# Mutations in a minibinder against a Rubripirellula isomerase

The target is 1-(5-phosphoribosyl)-5-[(5-phosphoribosylamino)methylideneamino] imidazole-4-carboxamide isomerase from Rubripirellula.

Target sequence: MIDKIIGVLDVLDSCAVHAIAGDRRNYQPMPWCNGSPTELVDHYHRLGVNRTYVADLDAILHGQVQTQTLIDVCNRKPHEEILLDVGWKGDCPHQLQAVNDVLHNTNASVGFIAATESASGIAAVGQLADVVGASRVFLSLDFRDGNLVGDGTSESRWIEAAMEFALGGIIVLDVAQVGTGRGPITAVRCQRLADRCRGQRIYSGGGIRSLDDVETLVRAGCHGCLVGTMLHENRFRENNDLPG

Starting binder sequence: MKTSKEIEIPGPLPEENLKEKALEVYREFLRENGIRRFEDLRAYSVIFKSRDGSTQVLVIYPGAKKRLIAYAFVDGKSIRIDLSDVDLDEYLRE

Here is the predicted structure of the unmutated complex.
């Protein structure tokens, strides 16, 4: 099951951070790794987590891509897979330029997120795919309490676009559940997506409390599960230090 | 080594001339960096813009493809500039 975990890393002002009480406007550096993004990558690798999702919060919140920090994270350890979320919108040439710079300065298997919450529309997904290659683009279907967040384009139309572009995969997230510990509420939606789109790589996450929650999403058809808080808990850090 | 640049164009940037301007600006950037041959080309990118910022153009050689790609951003709307007819070897020799 550990091979299905995608370790989440939130980066703000070159620091690995976590949201206080789930408030996306209130982030603090993670004290146990001294706010070091590369030390958090090292921790994930010690746990056997070699798939990573990086949220560049400076880019997402303020439009400023942390290019060098992303390069450093991508190059710190061998990643089986690393996904970069820069809040791609489709109206900012500087974001495309930064994405291209990251891609060309890393040896990792790098993917990029086109999220319905941030993208200006389906055309923006095509722009990103044009620059980085369609197989490196993952469409994130962002829901808030079961309602798709975006520009008004339907869920079905987004899924059709992902298939038409031949994207690398689809991520199903409910953004109201991130950091809440309420469990994997997206399981039913993931199962419907998997049934509709046979052979499509599907990831999900949000509110993951245990490996049982990861297993629930995998049984629903997910090929990966985004996990943050559970990997940061003391019991996981302490077990990582145990001999033999 | 600098792989990206942003410049301001002092004159007007009419939409009908954006392709020619993109190729001109990108060639000059490569020449400033001593890049004259296809085998020396890296994933270089240039953004150029009008003085009032209403038009911005990205010209890029993306690592995923062996061709130039360009996008114009005009009043917040993006338009792909078709560079599919550009022979990179001939372009760089000019």
């Amino acid at each position: 099951m550990i091979d299905k975990i995608i370790g989440v890393l939130d980066v703000l002002d070159s620091c690995a951070v976590h949201a206080i009480a789930g408030d996306r406007r209130n982030y603090q550096p993670m004290p146990w790794c001294n706010g070091s993004p590369t030390e958090l990558v090292d921790h994930y690798h010690r746990l056997g987590v070699n798939r990573t999702y990086v949220a560049d919060l400076d880019a997402i919140l303020h439009g400023q891509v942390q290019t060098q920090t992303l390069i450093d994270v991508c190059n710190r350890k061998p990643h089986e897979e690393i996904l970069l979320d820069v809040g791609w919108k489709g109206d900012c040439p500087h974001q495309l330029q930064a994405v291209n710079d990251v891609l060309h300065n890393t040896n990792a298997s790098v993917g990029f997120i086109a999220a319905t919450e941030s993208a200006s529309g389906i055309a923006a997904v095509g722009q990103l795919a044009d620059v980085v290659g369609a197989s490196r683009v993952f469409l994130s279907l962002d829901f808030r309490d079961g309602n798709l967040v975006g520009d008004g384009t339907s869920e079905s139309r987004w899924i059709e676009a992902a298939m038409e572009f031949a994207l690398g995969g689809i991520i199903v997230l409910d953004v109201a559940q991130v950091g809440t510990g309420r469990g994997p509420i997206t399981a039913v939606r993931c199962q419907r997506l998997a049934d509709r789109c046979r052979g499509q790589r599907i990831y999900s996450g949000g509110g993951i409390r245990s490996l049982d929650d990861v297993e629930t999403l995998v049984r629903a058809g997910c090929h990966g599960c985004l996990v943050g808080t559970m990997l940061h808990e003391n019991r996981f850090r302490e077990n990582n230090d145990l001999p033999g | 080594m600098k792989t990206s640049k942003e410049i301001e164009i002092p004159g007007p940037l009419p939409e009908e001339n954006l392709k020619e301007k993109a190729l001109e600006v990108y060639r000059e950037f490569l020449r400033e960096n001593g890049i004259r041959r296809f085998e020396d080309l890296r994933a270089y990118s240039v953004i150029f813009k009008s003085r009032d910022g209403s038009t911005q153009v990205l010209v890029i050689y993306p690592g995923a493809k062996k061709r130039l790609i360009a996008y114009a951003f005009v009043d917040g709307k993006s338009i792909r500039i078709d560079l599919s007819d550009v022979d990179l070897d001939e372009y760089l020799r000019e």

Every structure here is predicted, and every binding outcome is computed from those structures rather than measured.

(1) Mutating binder alanine 43 to phenylalanine and phenylalanine 73 to isoleucine reads as a loss in predicted affinity. Position 43 still touches target His104 but gives up its backbone hydrogen bond to target Asn100, a role taken over by binder Arg42. Ile73 keeps the old ring's contacts with target Asp91 and Pro93. Binder Tyr71 and Ser78 lose their respective hydrogen bonds to target Asp130 and Gln127, which may explain the decline.

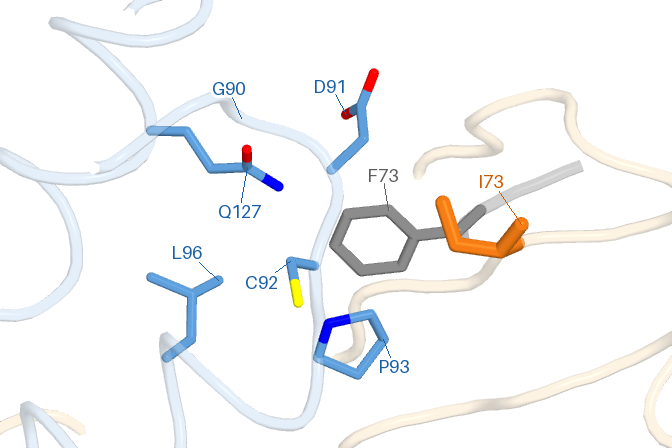
Phenylalanine 73 to isoleucine, with the old side chain in gray, the new in orange, and target residues including Asp91 and Pro93 in blue. Throughout, dashed lines are the polar contacts of just the one model drawn; the discussion ignores those that don't recur across predictions.

(2) In the modelled complex, tyrosine 26 to phenylalanine sharply reduces affinity. Tyr26, in the binder's first helix, has no stable contact with the target, yet the mutant cannot be placed reliably. The missing hydroxyl may support the binder's own fold, but the interface offers no explanation.

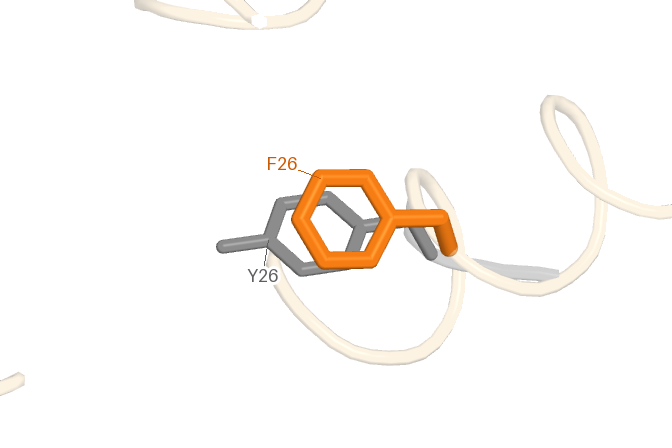
Tyrosine 26 to phenylalanine, overlaid on the earlier pose, with no target residue near enough to draw.

(3) Alanine 43 to asparagine is a large loss for predicted binding. In its binder loop, alanine rests against target His104 and hydrogen-bonds through its backbone to target Asn100. The mutant has no dependable pose, so contacts cannot show why the larger, polar side chain fares badly in this setting.

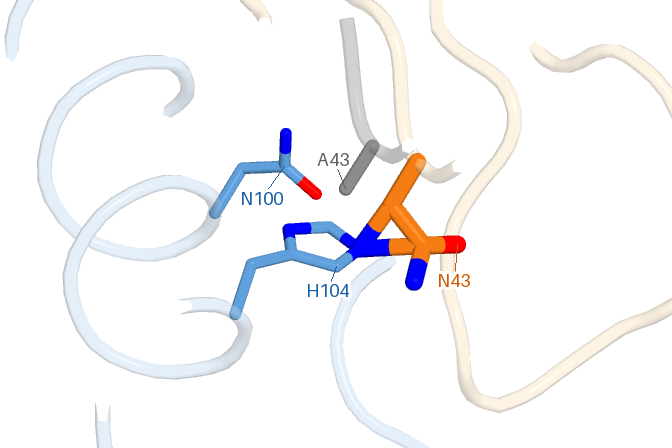
Alanine 43 to asparagine beside target Asn100 and His104.

(4) The computed verdict on threonine 3 to isoleucine with isoleucine 47 to methionine is greatly reduced binding. Binder Thr3 only grazes target Asp101, whereas Ile47, on the second strand, lies against target Pro93, His94 and Gln97. The mutant's placement is uncertain. Flexible methionine may fit that patch less well than branched isoleucine, though either mutation could be responsible.

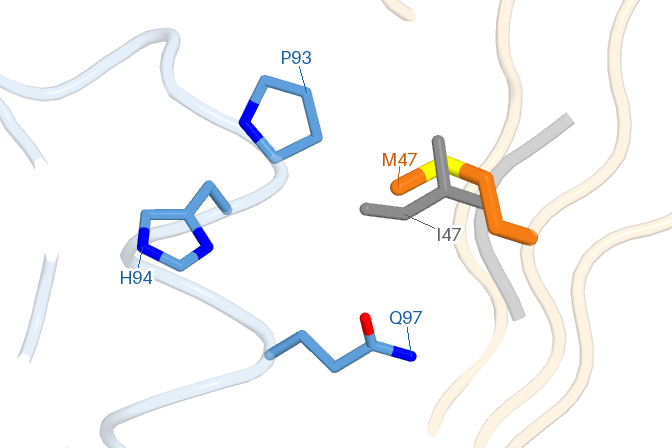
Isoleucine 47 to methionine against target Pro93, His94 and Gln97.

(5) Threonine 3 to glutamate with glycine 76 to aspartate reads as a large loss in predicted affinity. These binder loop positions originally brush target Asp101 and Asp91, respectively, and no reliable complex emerges once they change. Each mutation puts an acid near an acid, making charge repulsion a plausible cause.

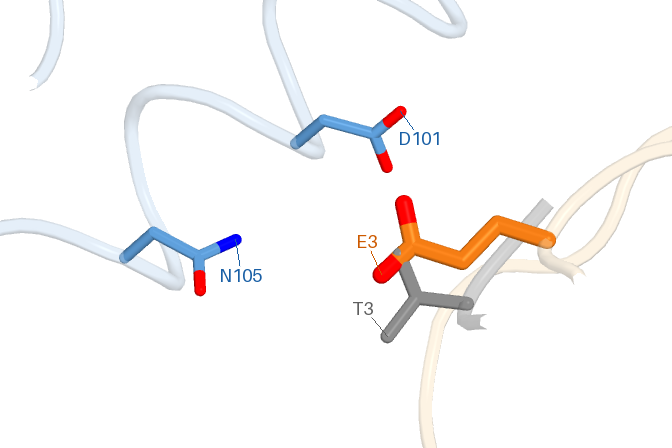
Threonine 3 to glutamate, overlaid on the earlier pose near target Asp101 and Asn105.

(6) For the complex, tyrosine 61 to alanine with arginine 80 to glutamate is predicted to reduce affinity. Binder Tyr61 makes only slight contact with target Asn100, while Arg80, on the fifth strand, forms a salt bridge with target Asp130. The mutant's pose is unresolved. Reversing the charge probably turns attraction into repulsion, although removing the ring may also matter.

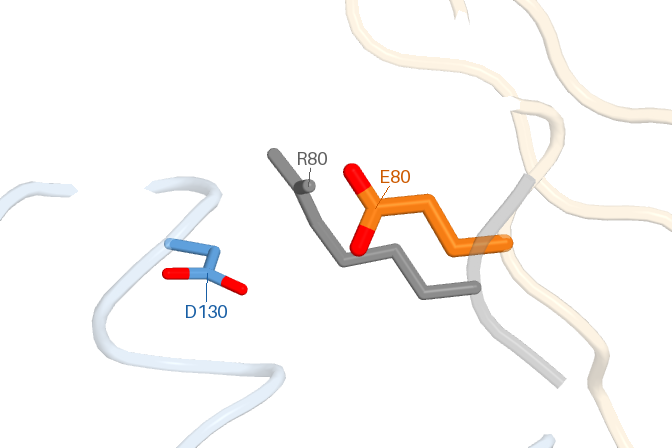
Arginine 80 to glutamate opposite target Asp130.

(7) Aspartate 40 to glutamate with alanine 43 to asparagine is a gain for predicted binding, and this mutant becomes the running best. Binder position 43 loses its backbone bond to target Asn100 and stays against His104, while its new amide offers a hydrogen bond to target Asp101. Binder Leu58 adds contacts with target Pro93 and Gln97, as some packing elsewhere is lost. Since Asn43 alone fares badly in mutant 3, Glu40 evidently matters. Its effect is presumably indirect, because neither residue at this loop position steadily touches the target.

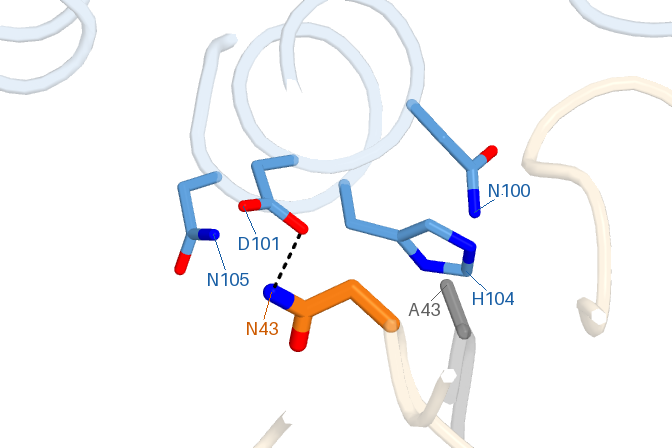
Alanine 43 to asparagine among target Asn100, Asp101, His104 and Asn105.

(8) The predicted verdict on leucine 58 to lysine with tyrosine 61 to leucine is much weaker binding. On the running best's third strand, Leu58 nestles against target Pro93, Leu96 and Gln97, while Tyr61 touches target His104 and makes backbone hydrogen bonds to it and Asn100. The mutant finds no convincing pose. Burying a charge against a largely nonpolar patch could be costly, but the lysine is not tested alone.

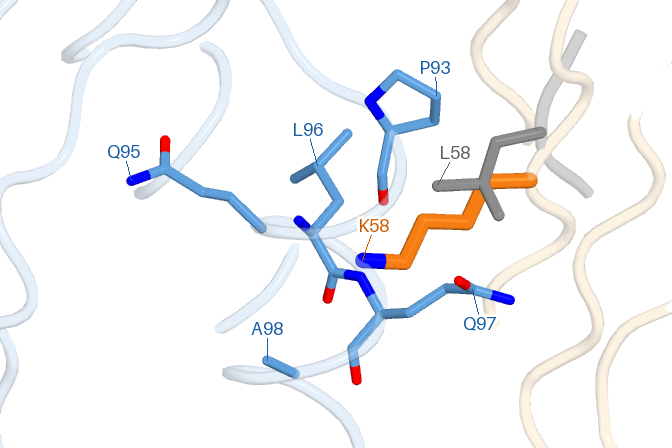
Leucine 58 to lysine, overlaid on the earlier pose near target Pro93, Leu96 and Gln97.

(9) Threonine 3 to arginine with valine 57 to glutamine reads as a large gain in predicted affinity, and both are carried forward. Neither old residue has a steady target contact. Now binder Arg3 forms a salt bridge with target Asp101, and binder Gln57 lies against target Pro93. The pose shifts: binder Asn43 leaves target His104 and gains hydrogen bonds to target Gln97, while binder Glu6 and Ser45 lose theirs to target His94 and Gln97, respectively. Charge pairing probably helps, but its share cannot be separated from the new packing and pose.

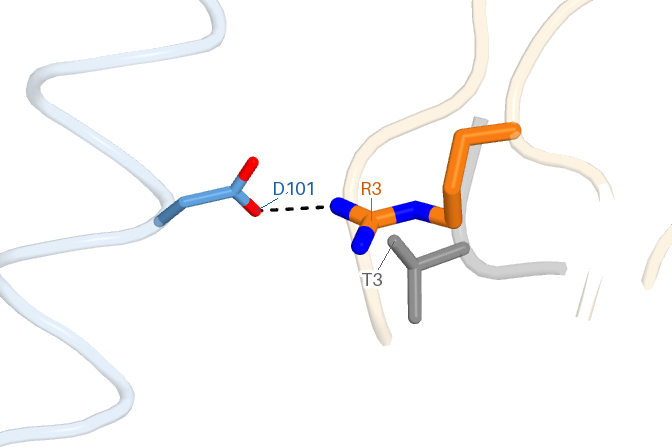
Threonine 3 to arginine beside target Asp101.

(10) In the modelled complex, serine 45 to proline with proline 62 to lysine strongly reduces affinity. Binder Ser45 scarcely reaches target Gln97, whereas binder Pro62 rests on target His104 and makes backbone hydrogen bonds to it and Asn100. The mutant cannot be positioned with confidence. A new proline could disrupt the second strand, and removing the old one could loosen the third.

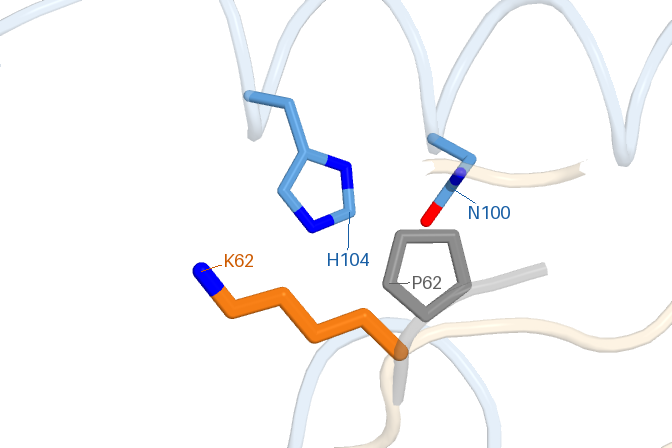
Proline 62 to lysine near target Asn100 and His104.

(11) Tyrosine 71 to glutamate with lysine 77 to histidine is a large loss for computed binding. Tyr71, on the binder's fourth strand, contacts target Leu96 and Gln127 and hydrogen-bonds to target Asp130, while binder Lys77 merely skims target Asp91. No trustworthy pose remains. Glutamate is the likelier cause, since it removes the aromatic surface and brings negative charge toward Asp130.

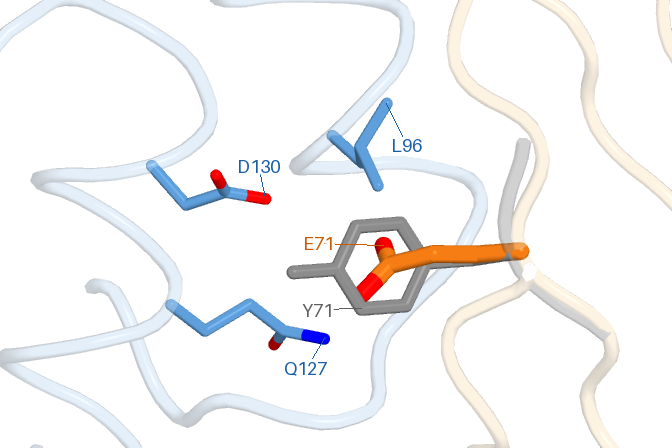
Tyrosine 71 to glutamate, overlaid on the earlier pose near target Leu96, Gln127 and Asp130.

(12) The computed verdict on arginine 42 to glutamine with asparagine 43 to histidine is greatly reduced binding. Binder Arg42 lightly touches target Asn105, while binder Asn43 hydrogen-bonds to target Gln97, Asn100 and Asp101. The mutant's placement is unreliable. A bulkier ring may be unable to reproduce the amide's network, though losing the arginine could contribute.

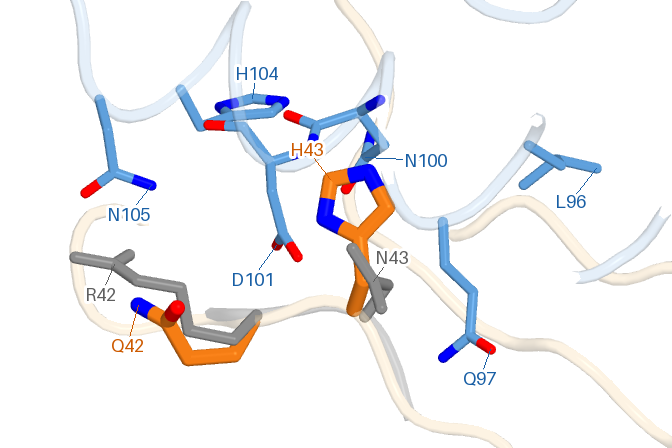
Asparagine 43 to histidine and arginine 42 to glutamine, overlaid on the earlier pose near target Gln97, Asn100, Asp101 and Asn105.

(13) Tyrosine 61 to leucine reads as a gain in predicted affinity and joins the running best. Leucine keeps the packing against target Leu96 and Asn100 but releases Val131. Binder Arg42 gains a hydrogen bond to target Asn105, the binder's Gly63 backbone bonds to target His104, and binder Ala64 meets target Val132. The smaller side chain may let these loops settle closer. This casts suspicion on the lysine in mutant 8, although the pose has since changed.

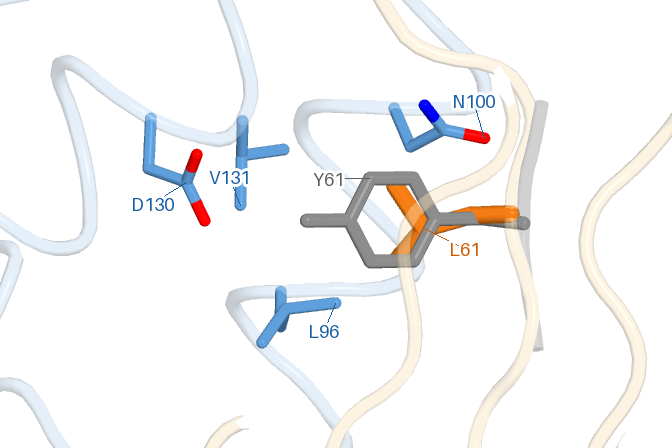
Tyrosine 61 to leucine among target Leu96, Asn100, Asp130 and Val131.

(14) For the complex, proline 62 to tryptophan is predicted to reduce affinity greatly. Tryptophan preserves proline's contacts with target Asn100 and His104, and nearby binder residues gain contacts with target Pro93 and Val131. However, binder Arg42, Gly63 and Arg67 lose their respective hydrogen bonds to target Asn105, His104 and the Asp130 backbone. Added bulk or lost rigidity may displace the surrounding loops.

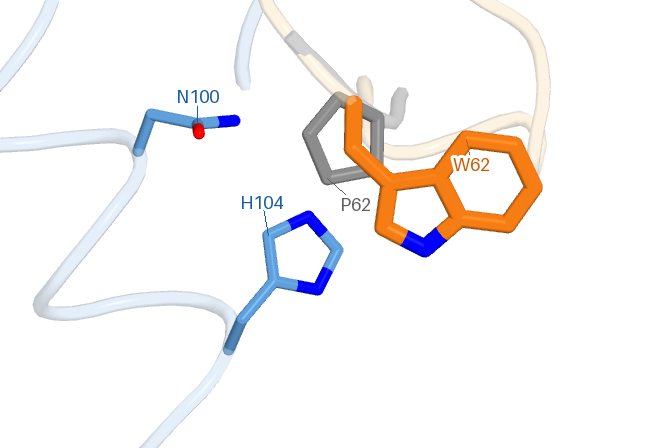
Proline 62 to tryptophan beside target Asn100 and His104.

(15) Lysine 77 to alanine with serine 78 to threonine is a loss for predicted binding. On the binder's fifth strand, position 77 loses its faint contact with target Asp91. Position 78 trades hydrogen bonds to target Asp91 and Gln127 for bonding to the target's Gly90 backbone, and binder Arg42 releases target Asn105. These losses appear to outweigh added packing by binder Asn43 and Val59, though neither mutation is isolated.

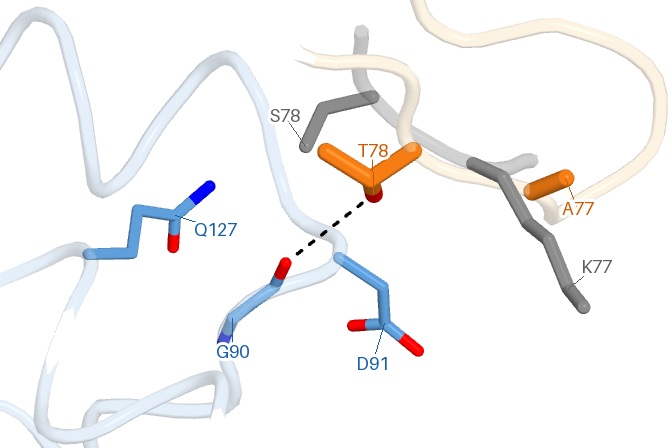
Serine 78 to threonine and lysine 77 to alanine near target Gly90, Asp91 and Gln127.

The best design overall is mutant 13, with a confidently modelled interface and far better predicted binding than the start. It carries threonine 3 to arginine, aspartate 40 to glutamate, alanine 43 to asparagine, valine 57 to glutamine and tyrosine 61 to leucine.

Final binder sequence: MKRSKEIEIPGPLPEENLKEKALEVYREFLRENGIRRFEELRNYSVIFKSRDGSTQQLVILPGAKKRLIAYAFVDGKSIRIDLSDVDLDEYLRE

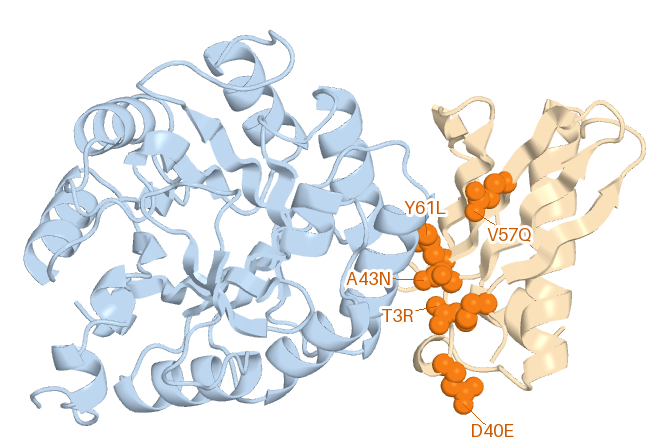
The final complex, with the target in pale blue, the binder in pale orange and the mutated side chains as orange spheres.

The predictions favor a binder that covers the target helix around Pro93, Leu96 and Gln97 and meets nearby acids with positive charges or hydrogen-bond donors. Binder Gln57 and the nonpolar Val59, Leu61 and Phe73 supply packing, and Tyr71 offers both a ring and a hydroxyl. Binder Arg3 pairs with target Asp101, and binder Arg67 and Arg80 with target Asp130. Compact binder residues carry much of the hydrogen bonding: Asn43, favored in company with Glu40, engages target Gln97, Asn100 and Asp101; the Pro62 and Gly63 backbones hold target His104; and Ser78 links target Asp91 and Gln127.

The predictions disfavor tryptophan at binder position 62 and removal of the hydroxyl from binder Tyr26. Less certainly, because the evidence comes from paired mutations, they argue against acids at binder positions 3, 71, 76 and 80, lysine at 58 or 62, aromatic rings at 43, proline at 45 and threonine at 78.